Q: The target is a Na-translocating system protein of the MpsC family, from Janibacter.

Target sequence: MTTKGAGRPRVAPSPPSPRTIGEWKQEILRVYNAVNQEITGAGVSRQRVQISDDHIVVVAEHHRVPTLATIARFDAVLGRWADAAVLDAAKARLAEVLTDLGVDVVSVLKDYDPVAELTATVVVLRTPLVCSDDTTG

Starting minibinder sequence: SSSEEEKIRKIKVLLMRIELHSELIEQLLKYAKERKNPENKKQYLSFAKDFVKQMEKDLKKIKKILS

Predicted structure:
Amino acid sequence: MTTKGAGRPRVAPSPPSPRTIGEWKQEILRVYNAVNQEITGAGVSRQRVQISDDHIVVVAEHHRVPTLATIARFDAVLGRWADAAVLDAAKARLAEVLTDLGVDVVSVLKDYDPVAELTATVVVLRTPLVCSDDTTG
Amino acid sequence: SSSEEEKIRKIKVLLMRIELHSELIEQLLKYAKERKNPENKKQYLSFAKDFVKQMEKDLKKIKKILS
Repeated sequence: MTTKGAGRPRVAPSPPSPRTIGEWKQEILRVYNAVNQEITGAGVSRQRVQISDDHIVVVAEHHRVPTLATIARFDAVLGRWADAAVLDAAKARLAEVLTDLGVDVVSVLKDYDPVAELTATVVVLRTPLVCSDDTTG
Repeated sequence: SSSEEEKIRKIKVLLMRIELHSELIEQLLKYAKERKNPENKKQYLSFAKDFVKQMEKDLKKIKKILS
């Protein structure tokens, strides 16, 4: 007797569930690196992400773009202007990408310390990230 | 269609980079014009040339996406 045709129930993948805190961190790191790579041509390293109800903090090492470093050694005032222009572009792009991920962004605050080659970013949230129940694990 | 949306986003990022580099070039050319020392003028122009090379790379990427 043919029992063929009893296809497995095609249970569609479960409706998308909210991300876990770990999945959020991975996605935030992914887009953070991509934005810095797009804007400056160089990614970041040793990133640390902390997520709270009303903000996200990213601290990372970011080698200064060689052309900007050379400009700053030659003309410090122009170097500071150029750094600010780059930061403004990075902040705008990061806000756009995070909004596309469903993050309710109020503001992106970002600074760069060229001596330490450290960047710090605070994303201020209007509403907390929606996380799944296993975020404590 | 969603492939088309991704292409549009990539081009928008590249245009943003081109705008940024254009602003940097404009300032470098302004400084080159205002300086009297020929070596300083050459240095500002050299910086501007570096950003032009970056714009060329970005334009090539846009052409590839549109091809």

All structures and binding outcomes here are predicted by computation, not measured in a laboratory.

What does S22A/N40R/D50E do to the binder?

A: It scores about level with the starting design, which remains the parent, meaning the best design so far. Binder position 22 has no lasting target contact as serine or alanine. Arg40 rests against the target's Phe74 as Asn40 does, and position 50 only grazes the target's Thr67 with either acid.

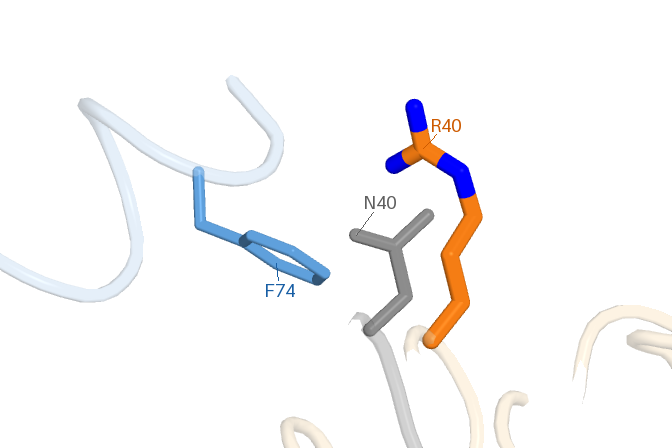
N40R beside the target's Phe74, with the old side chain in gray, the new one in orange and the target in blue. Only one of the repeated predictions is pictured each time, with dashes for its possible hydrogen bonds; a bond that most other predictions lack is treated as absent in the text.

Q: What about L20V/Y44L/F51T?

A: This variant scores below the parent and has no reliable predicted pose. In the parent, Leu20 lies against the target's Ala85, Val86 and Ala89. Tyr44 covers target Phe74 and Leu78 and hydrogen-bonds to Asp75, while Phe51 meets target Thr67 and Ile71. All three replacements are smaller, and leucine cannot make that hydrogen bond, so the loss is probably shared.

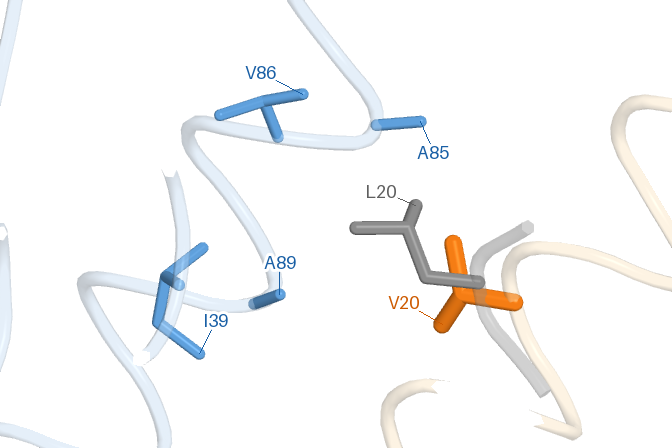
L20V overlaid on the parent's pose, with target Ile39, Ala85, Val86 and Ala89.

Q: How does Q27K/Y31V/N40D fare?

A: It outperforms the parent in silico and takes its place. Gln27 touches the target's Trp81, whereas Lys27 reaches both Trp81 and Leu78. Val31 only brushes target Asp75 and Leu78, giving up Tyr31's packing on Leu78, and Asp40 keeps the contact with target Phe74. Elsewhere, binder Arg9 gains a salt bridge to target Glu38 but also nears the like-charged Arg93. Lysine's long chain may suit the tryptophan ring, though no single replacement can be credited.

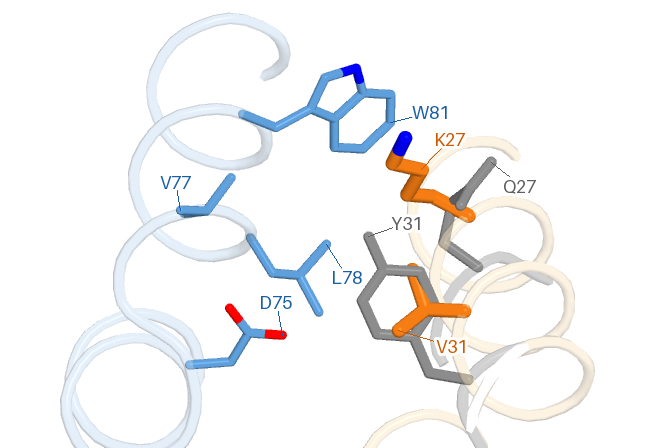
Q27K and Y31V with target Asp75, Val77, Leu78 and Trp81.

Q: And K27L on that new parent?

A: Leucine is inferior by the score. Lys27's contacts with target Leu78 and Trp81 give way to a complex that cannot be placed with confidence. Those neighbors are hydrophobic, but the site may prefer a flexible chain that lies along them and ends in a polar tip, as both lysine and glutamine can.

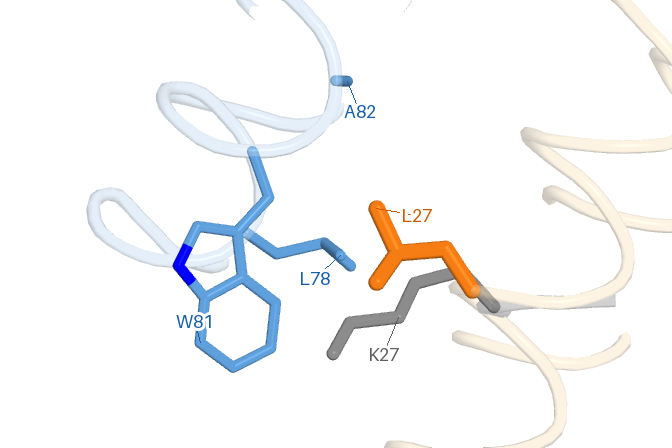
K27L with target Leu78, Trp81 and Ala82.

Q: What happens with R17I/K27Y/F51Q?

A: The variant underperforms badly in silico, and its pose is uncertain. Arg17 only skims the target's Glu38 and Ile39 in this parent, while Lys27 sits on target Leu78 and Trp81, and Phe51 on target Thr67 and Ile71. A rigid ring at 27 or a polar amide at 51 could spoil that packing, and the effect of Ile17 cannot be separated from theirs.

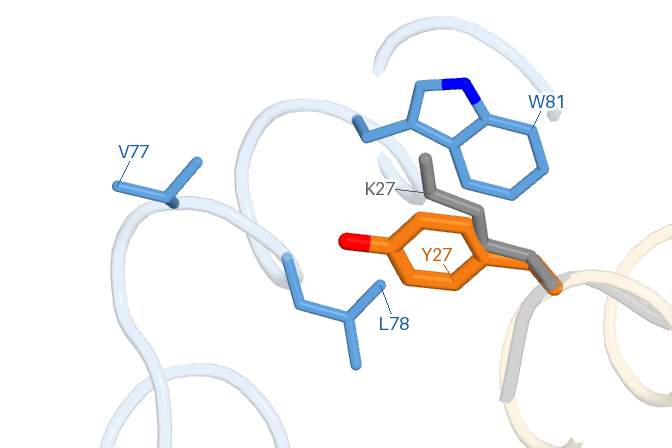
K27Y overlaid on the parent's pose, with target Val77, Leu78 and Trp81.

Q: What does F47H do by itself?

A: It scores far below the parent. Phe47, on the binder's second helix, nestles against target Thr70, Ile71 and Phe74, and with histidine no dependable pose emerges. Histidine is also a flat ring, but it is smaller and more polar, which suggests that this patch needs a nonpolar surface.

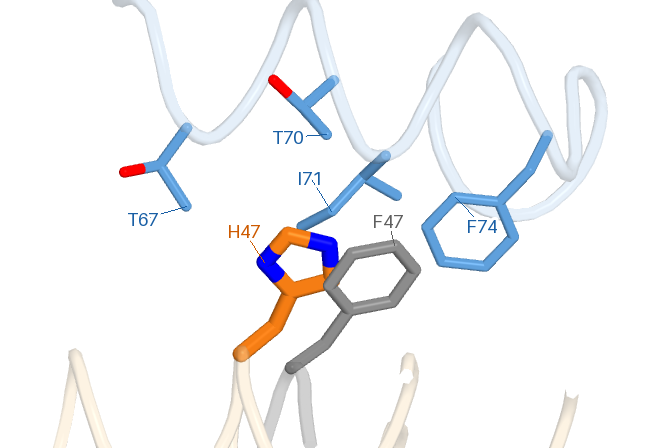
F47H with target Thr67, Thr70, Ile71 and Phe74.

Q: How about E23K?

A: It is superior by the score and becomes the parent. Glutamate and lysine at this first-helix position both make only glancing contact with the target's Trp81, so the contacts do not explain the gain. The reversal of charge may matter over a longer range.

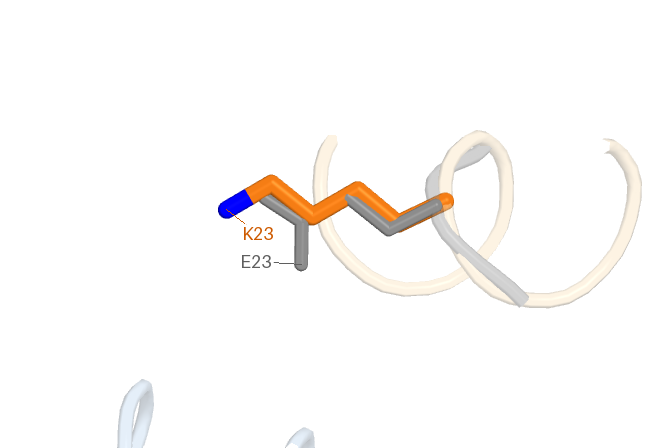
E23K, with no target residue close enough to be drawn.

Q: What comes of R9E/R17E/Q43L?

A: That combination is far inferior by the score, with no trustworthy pose. In the parent, Arg9 forms a salt bridge with the target's Glu38, Arg17 packs against that residue and hydrogen-bonds to its backbone, and Gln43 touches target Phe74. Putting two acids near Glu38 plausibly turns attraction into repulsion, although Leu43 may contribute too.

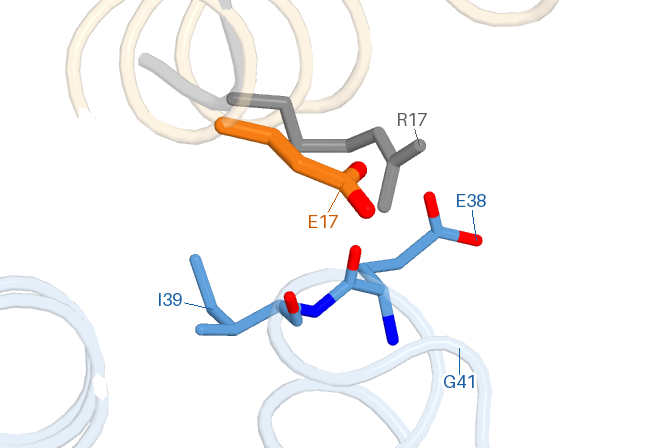
R17E with target Glu38, Ile39 and Gly41.

Q: And K12Y/R17M/F47N?

A: It falls well below the parent in score and has no settled pose. Lys12 hardly reaches the target's Glu96, so it has little contact to lose. Methionine cannot offer Arg17's side-chain hydrogen bond to target Glu38, and asparagine removes the Phe47 ring from target Thr70, Ile71 and Phe74. Given the histidine result, the change at 47 might be enough to account for the drop.

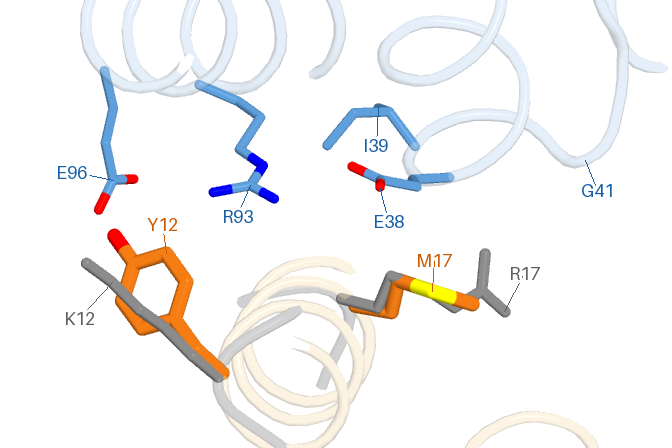
R17M and K12Y overlaid on the parent's pose, with target Glu38, Ile39, Arg93 and Glu96.

Q: What is the effect of Q54E?

A: The score is essentially unchanged, and the parent stays. Neither glutamine nor glutamate at this second-helix position keeps in contact with the target, which probably explains why the added charge is tolerated.

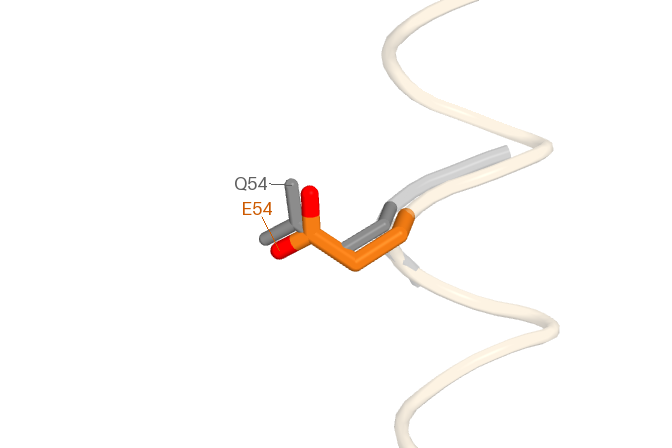
Q54E, with no target residue near enough to be shown.

Q: How does K27V/D40W/Q43V compare?

A: It underperforms by a wide margin in silico, and the model cannot dock it reliably. The parent has Lys27 on target Leu78 and Trp81, and both Asp40 and Gln43 on target Phe74. All three become hydrophobic. Valine is short and favors helices less than lysine or glutamine, and tryptophan may be too bulky, but their effects are entangled.

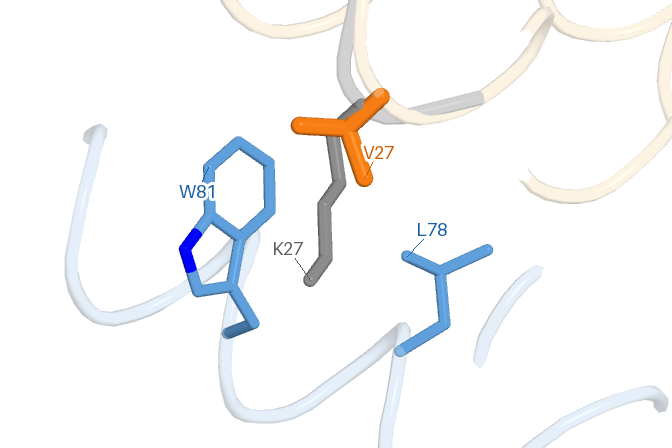
K27V with target Leu78 and Trp81.

Q: What about K27I alone?

A: Isoleucine scores far below lysine. The parent's packing on target Leu78 and Trp81 is again replaced by an uncertain pose. Two single replacements now suggest that a branched hydrocarbon is a poor substitute for a flexible, polar-tipped chain here.

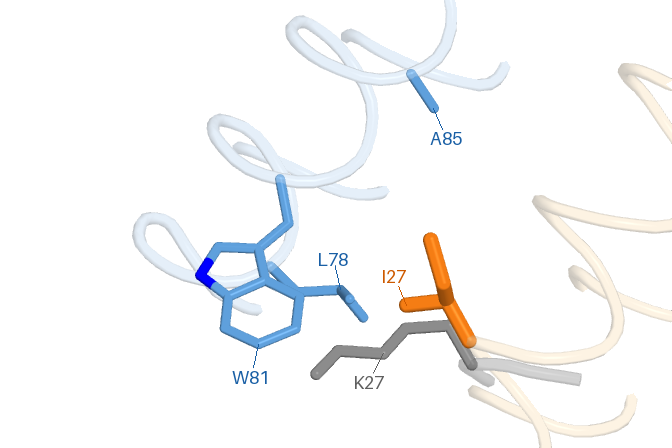
K27I with target Leu78, Trp81 and Ala85.

Q: What does R17Y give?

A: It gives a design that is much inferior by the score. Yet Tyr17 keeps both the packing on the target's Glu38 and the hydrogen bond to its backbone, and it adds contact with target Ile39. The contacts therefore do not account for the loss. Arginine's positive charge near Glu38 may be what is missed.

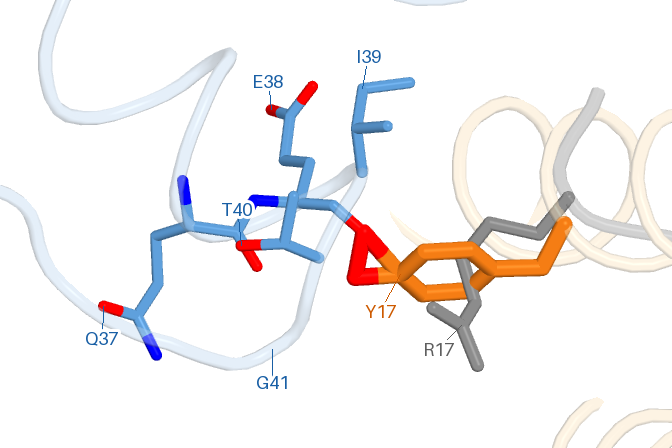
R17Y with target Gln37, Glu38, Ile39, Thr40 and Gly41.

Q: And M16Q/L20I/D40F?

A: In silico, this one underperforms heavily. Gln16 hydrogen-bonds to the target's Glu96 but abandons Met16's packing on target Ile39 and Arg93. Ile20 touches target Ile39 and Ala89, losing Leu20's contacts with Ala85 and Val86. Phe40 meets target Phe74 as Asp40 does. The new hydrogen bond seems a poor trade for the lost packing, though no replacement is isolated.

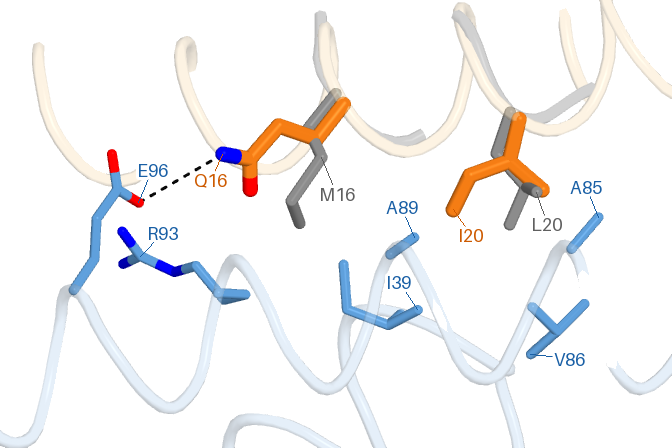
L20I and M16Q with target Ile39, Ala85, Val86, Ala89, Arg93 and Glu96.

Q: What does S3T change?

A: It scores about the same as the parent, which is retained. Position 3 lies near the start of the binder's first helix and has no persistent target contact with either small hydroxyl side chain.

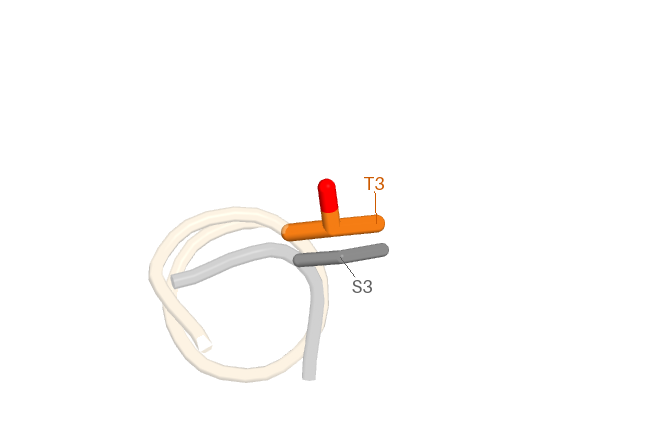
S3T, with no target residue within drawing distance.

Q: How does R9P/V31L/R35I turn out?

A: It scores well below the parent, without a credible pose. The replacements remove the partners for two salt bridges: binder Arg9 with target Glu38, and Arg35, in the binder's loop, with target Asp75. Proline may also distort the first helix. Val31 makes only faint contact with target Asp75 and Leu78, and leucine's effect there is unknown.

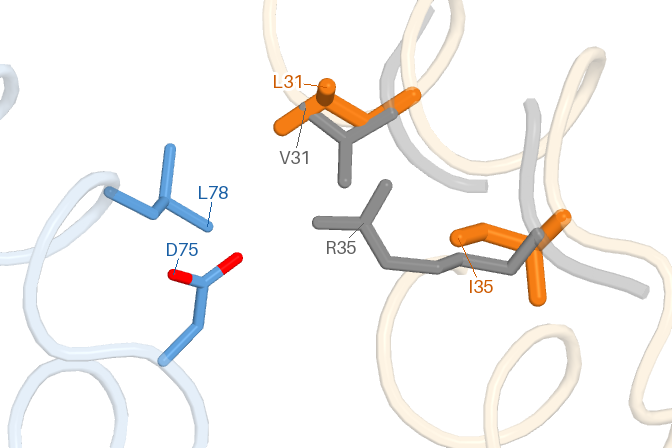
V31L and R35I with target Asp75 and Leu78.

Q: What about V13I/L24V/Y44H?

A: By the score it is greatly inferior, and its placement is unresolved. In the parent, Val13 contacts target Glu38, Leu24 lies on target Trp81 and Ala82, and Tyr44 spans target Phe74, Asp75 and Leu78 while hydrogen-bonding to Asp75. These replacements look conservative, but valine and histidine both have shorter reach, and isoleucine adds bulk. Any of them could upset a close fit.

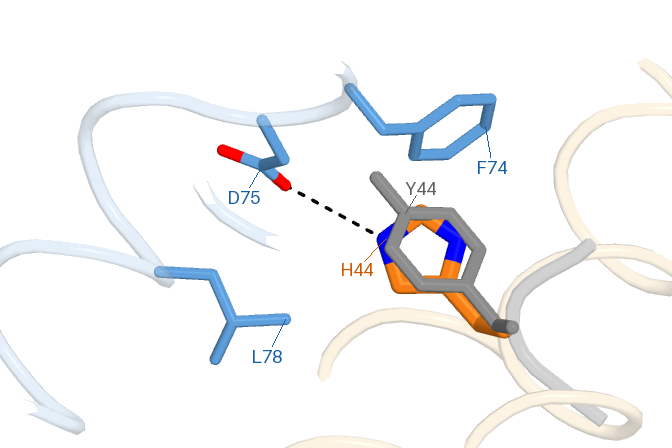
Y44H with target Phe74, Asp75 and Leu78.

Q: What happens with E19K/L28I/E39K?

A: The variant scores above the parent and replaces it. Ile28 contacts the target's Leu78 just as Leu28 does, and binder positions 19 and 39 have no stable target contact before or after. Lys23 now settles onto target Trp81, while Lys27 loses target Leu78, and Tyr44 loses its packing on target Asp75 but keeps the hydrogen bond. These shifts give no clear explanation. As with E23K, a more positive binder may help, but Ile28 could also be responsible.

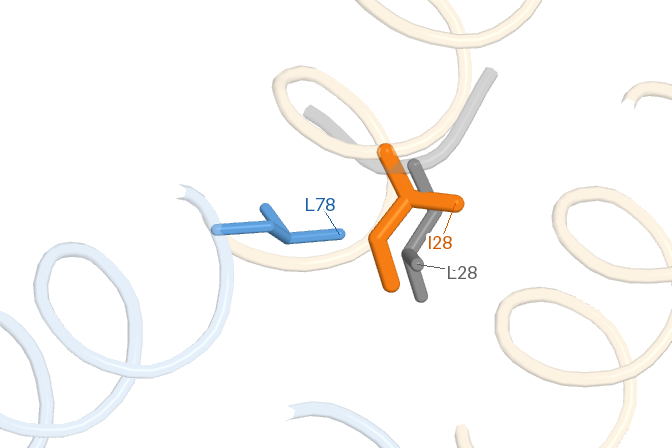
L28I with the target's Leu78.

Q: And R9K/L20K/F47Y?

A: It underperforms severely in silico and yields no convincing pose. Arg9 in this parent lies near the target's Arg93 and no longer bridges to Glu38, and lysine keeps its charge. Lys20 would bring a charge to the nonpolar patch of target Ala85, Val86 and Ala89, and Tyr47 adds a hydroxyl to the ring lying on target Thr70, Ile71 and Phe74. Burying either polar group could be costly.

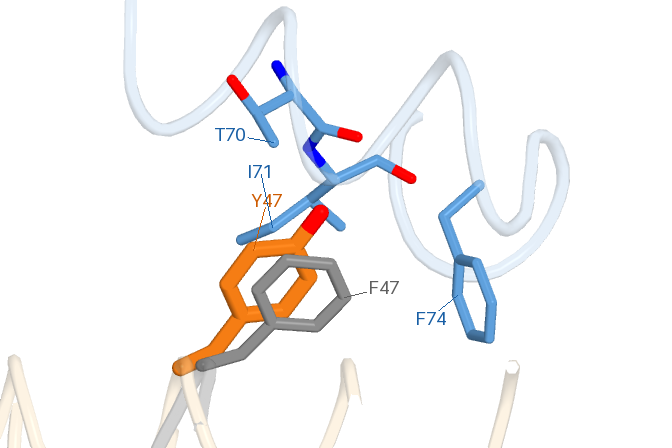
F47Y overlaid on the parent's pose, with target Thr70, Ile71 and Phe74.

Q: Which design is best overall?

A: The one carrying E19K/E23K/Q27K/L28I/Y31V/E39K/N40D. It scores far above the starting design, and its interface is predicted with confidence.

Final sequence: SSSEEEKIRKIKVLLMRIKLHSKLIEKILKVAKERKNPKDKKQYLSFAKDFVKQMEKDLKKIKKILS

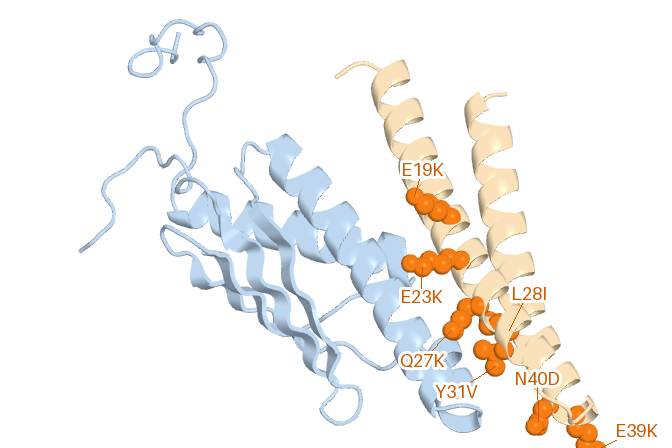
The final complex, with the target in pale blue, the binder in pale orange and the side chains that differ from the start as orange spheres.

Q: What does this target want from a binder?

A: The predictions favor two helices that cover its largely hydrophobic helical surface. On the binder's first helix, Met16 meets target Ile39 and Arg93, Leu20 meets target Ala85, Val86 and Ala89, Leu24 meets target Trp81 and Ala82, and Ile28 meets target Leu78. On the second, Tyr44, Phe47 and Phe51 cover the target from Thr67 to Leu78, with Asp40 and Gln43 also against Phe74. The case for a nonpolar ring at 47 rests on a single replacement, while most of the other packing positions change only in groups.

Around that core, the predictions favor binder Arg17 at the backbone of target Glu38, and binder Arg35 and the Tyr44 hydroxyl at target Asp75. They also favor lysines at binder positions 23 and 27 beside target Trp81, and possibly more positive charge on the binder's surface.

They disfavor branched hydrophobic residues at binder position 27, tyrosine at 17 and histidine at 47. Less certainly, they argue against acids facing target Glu38 and against making the core side chains smaller or more polar.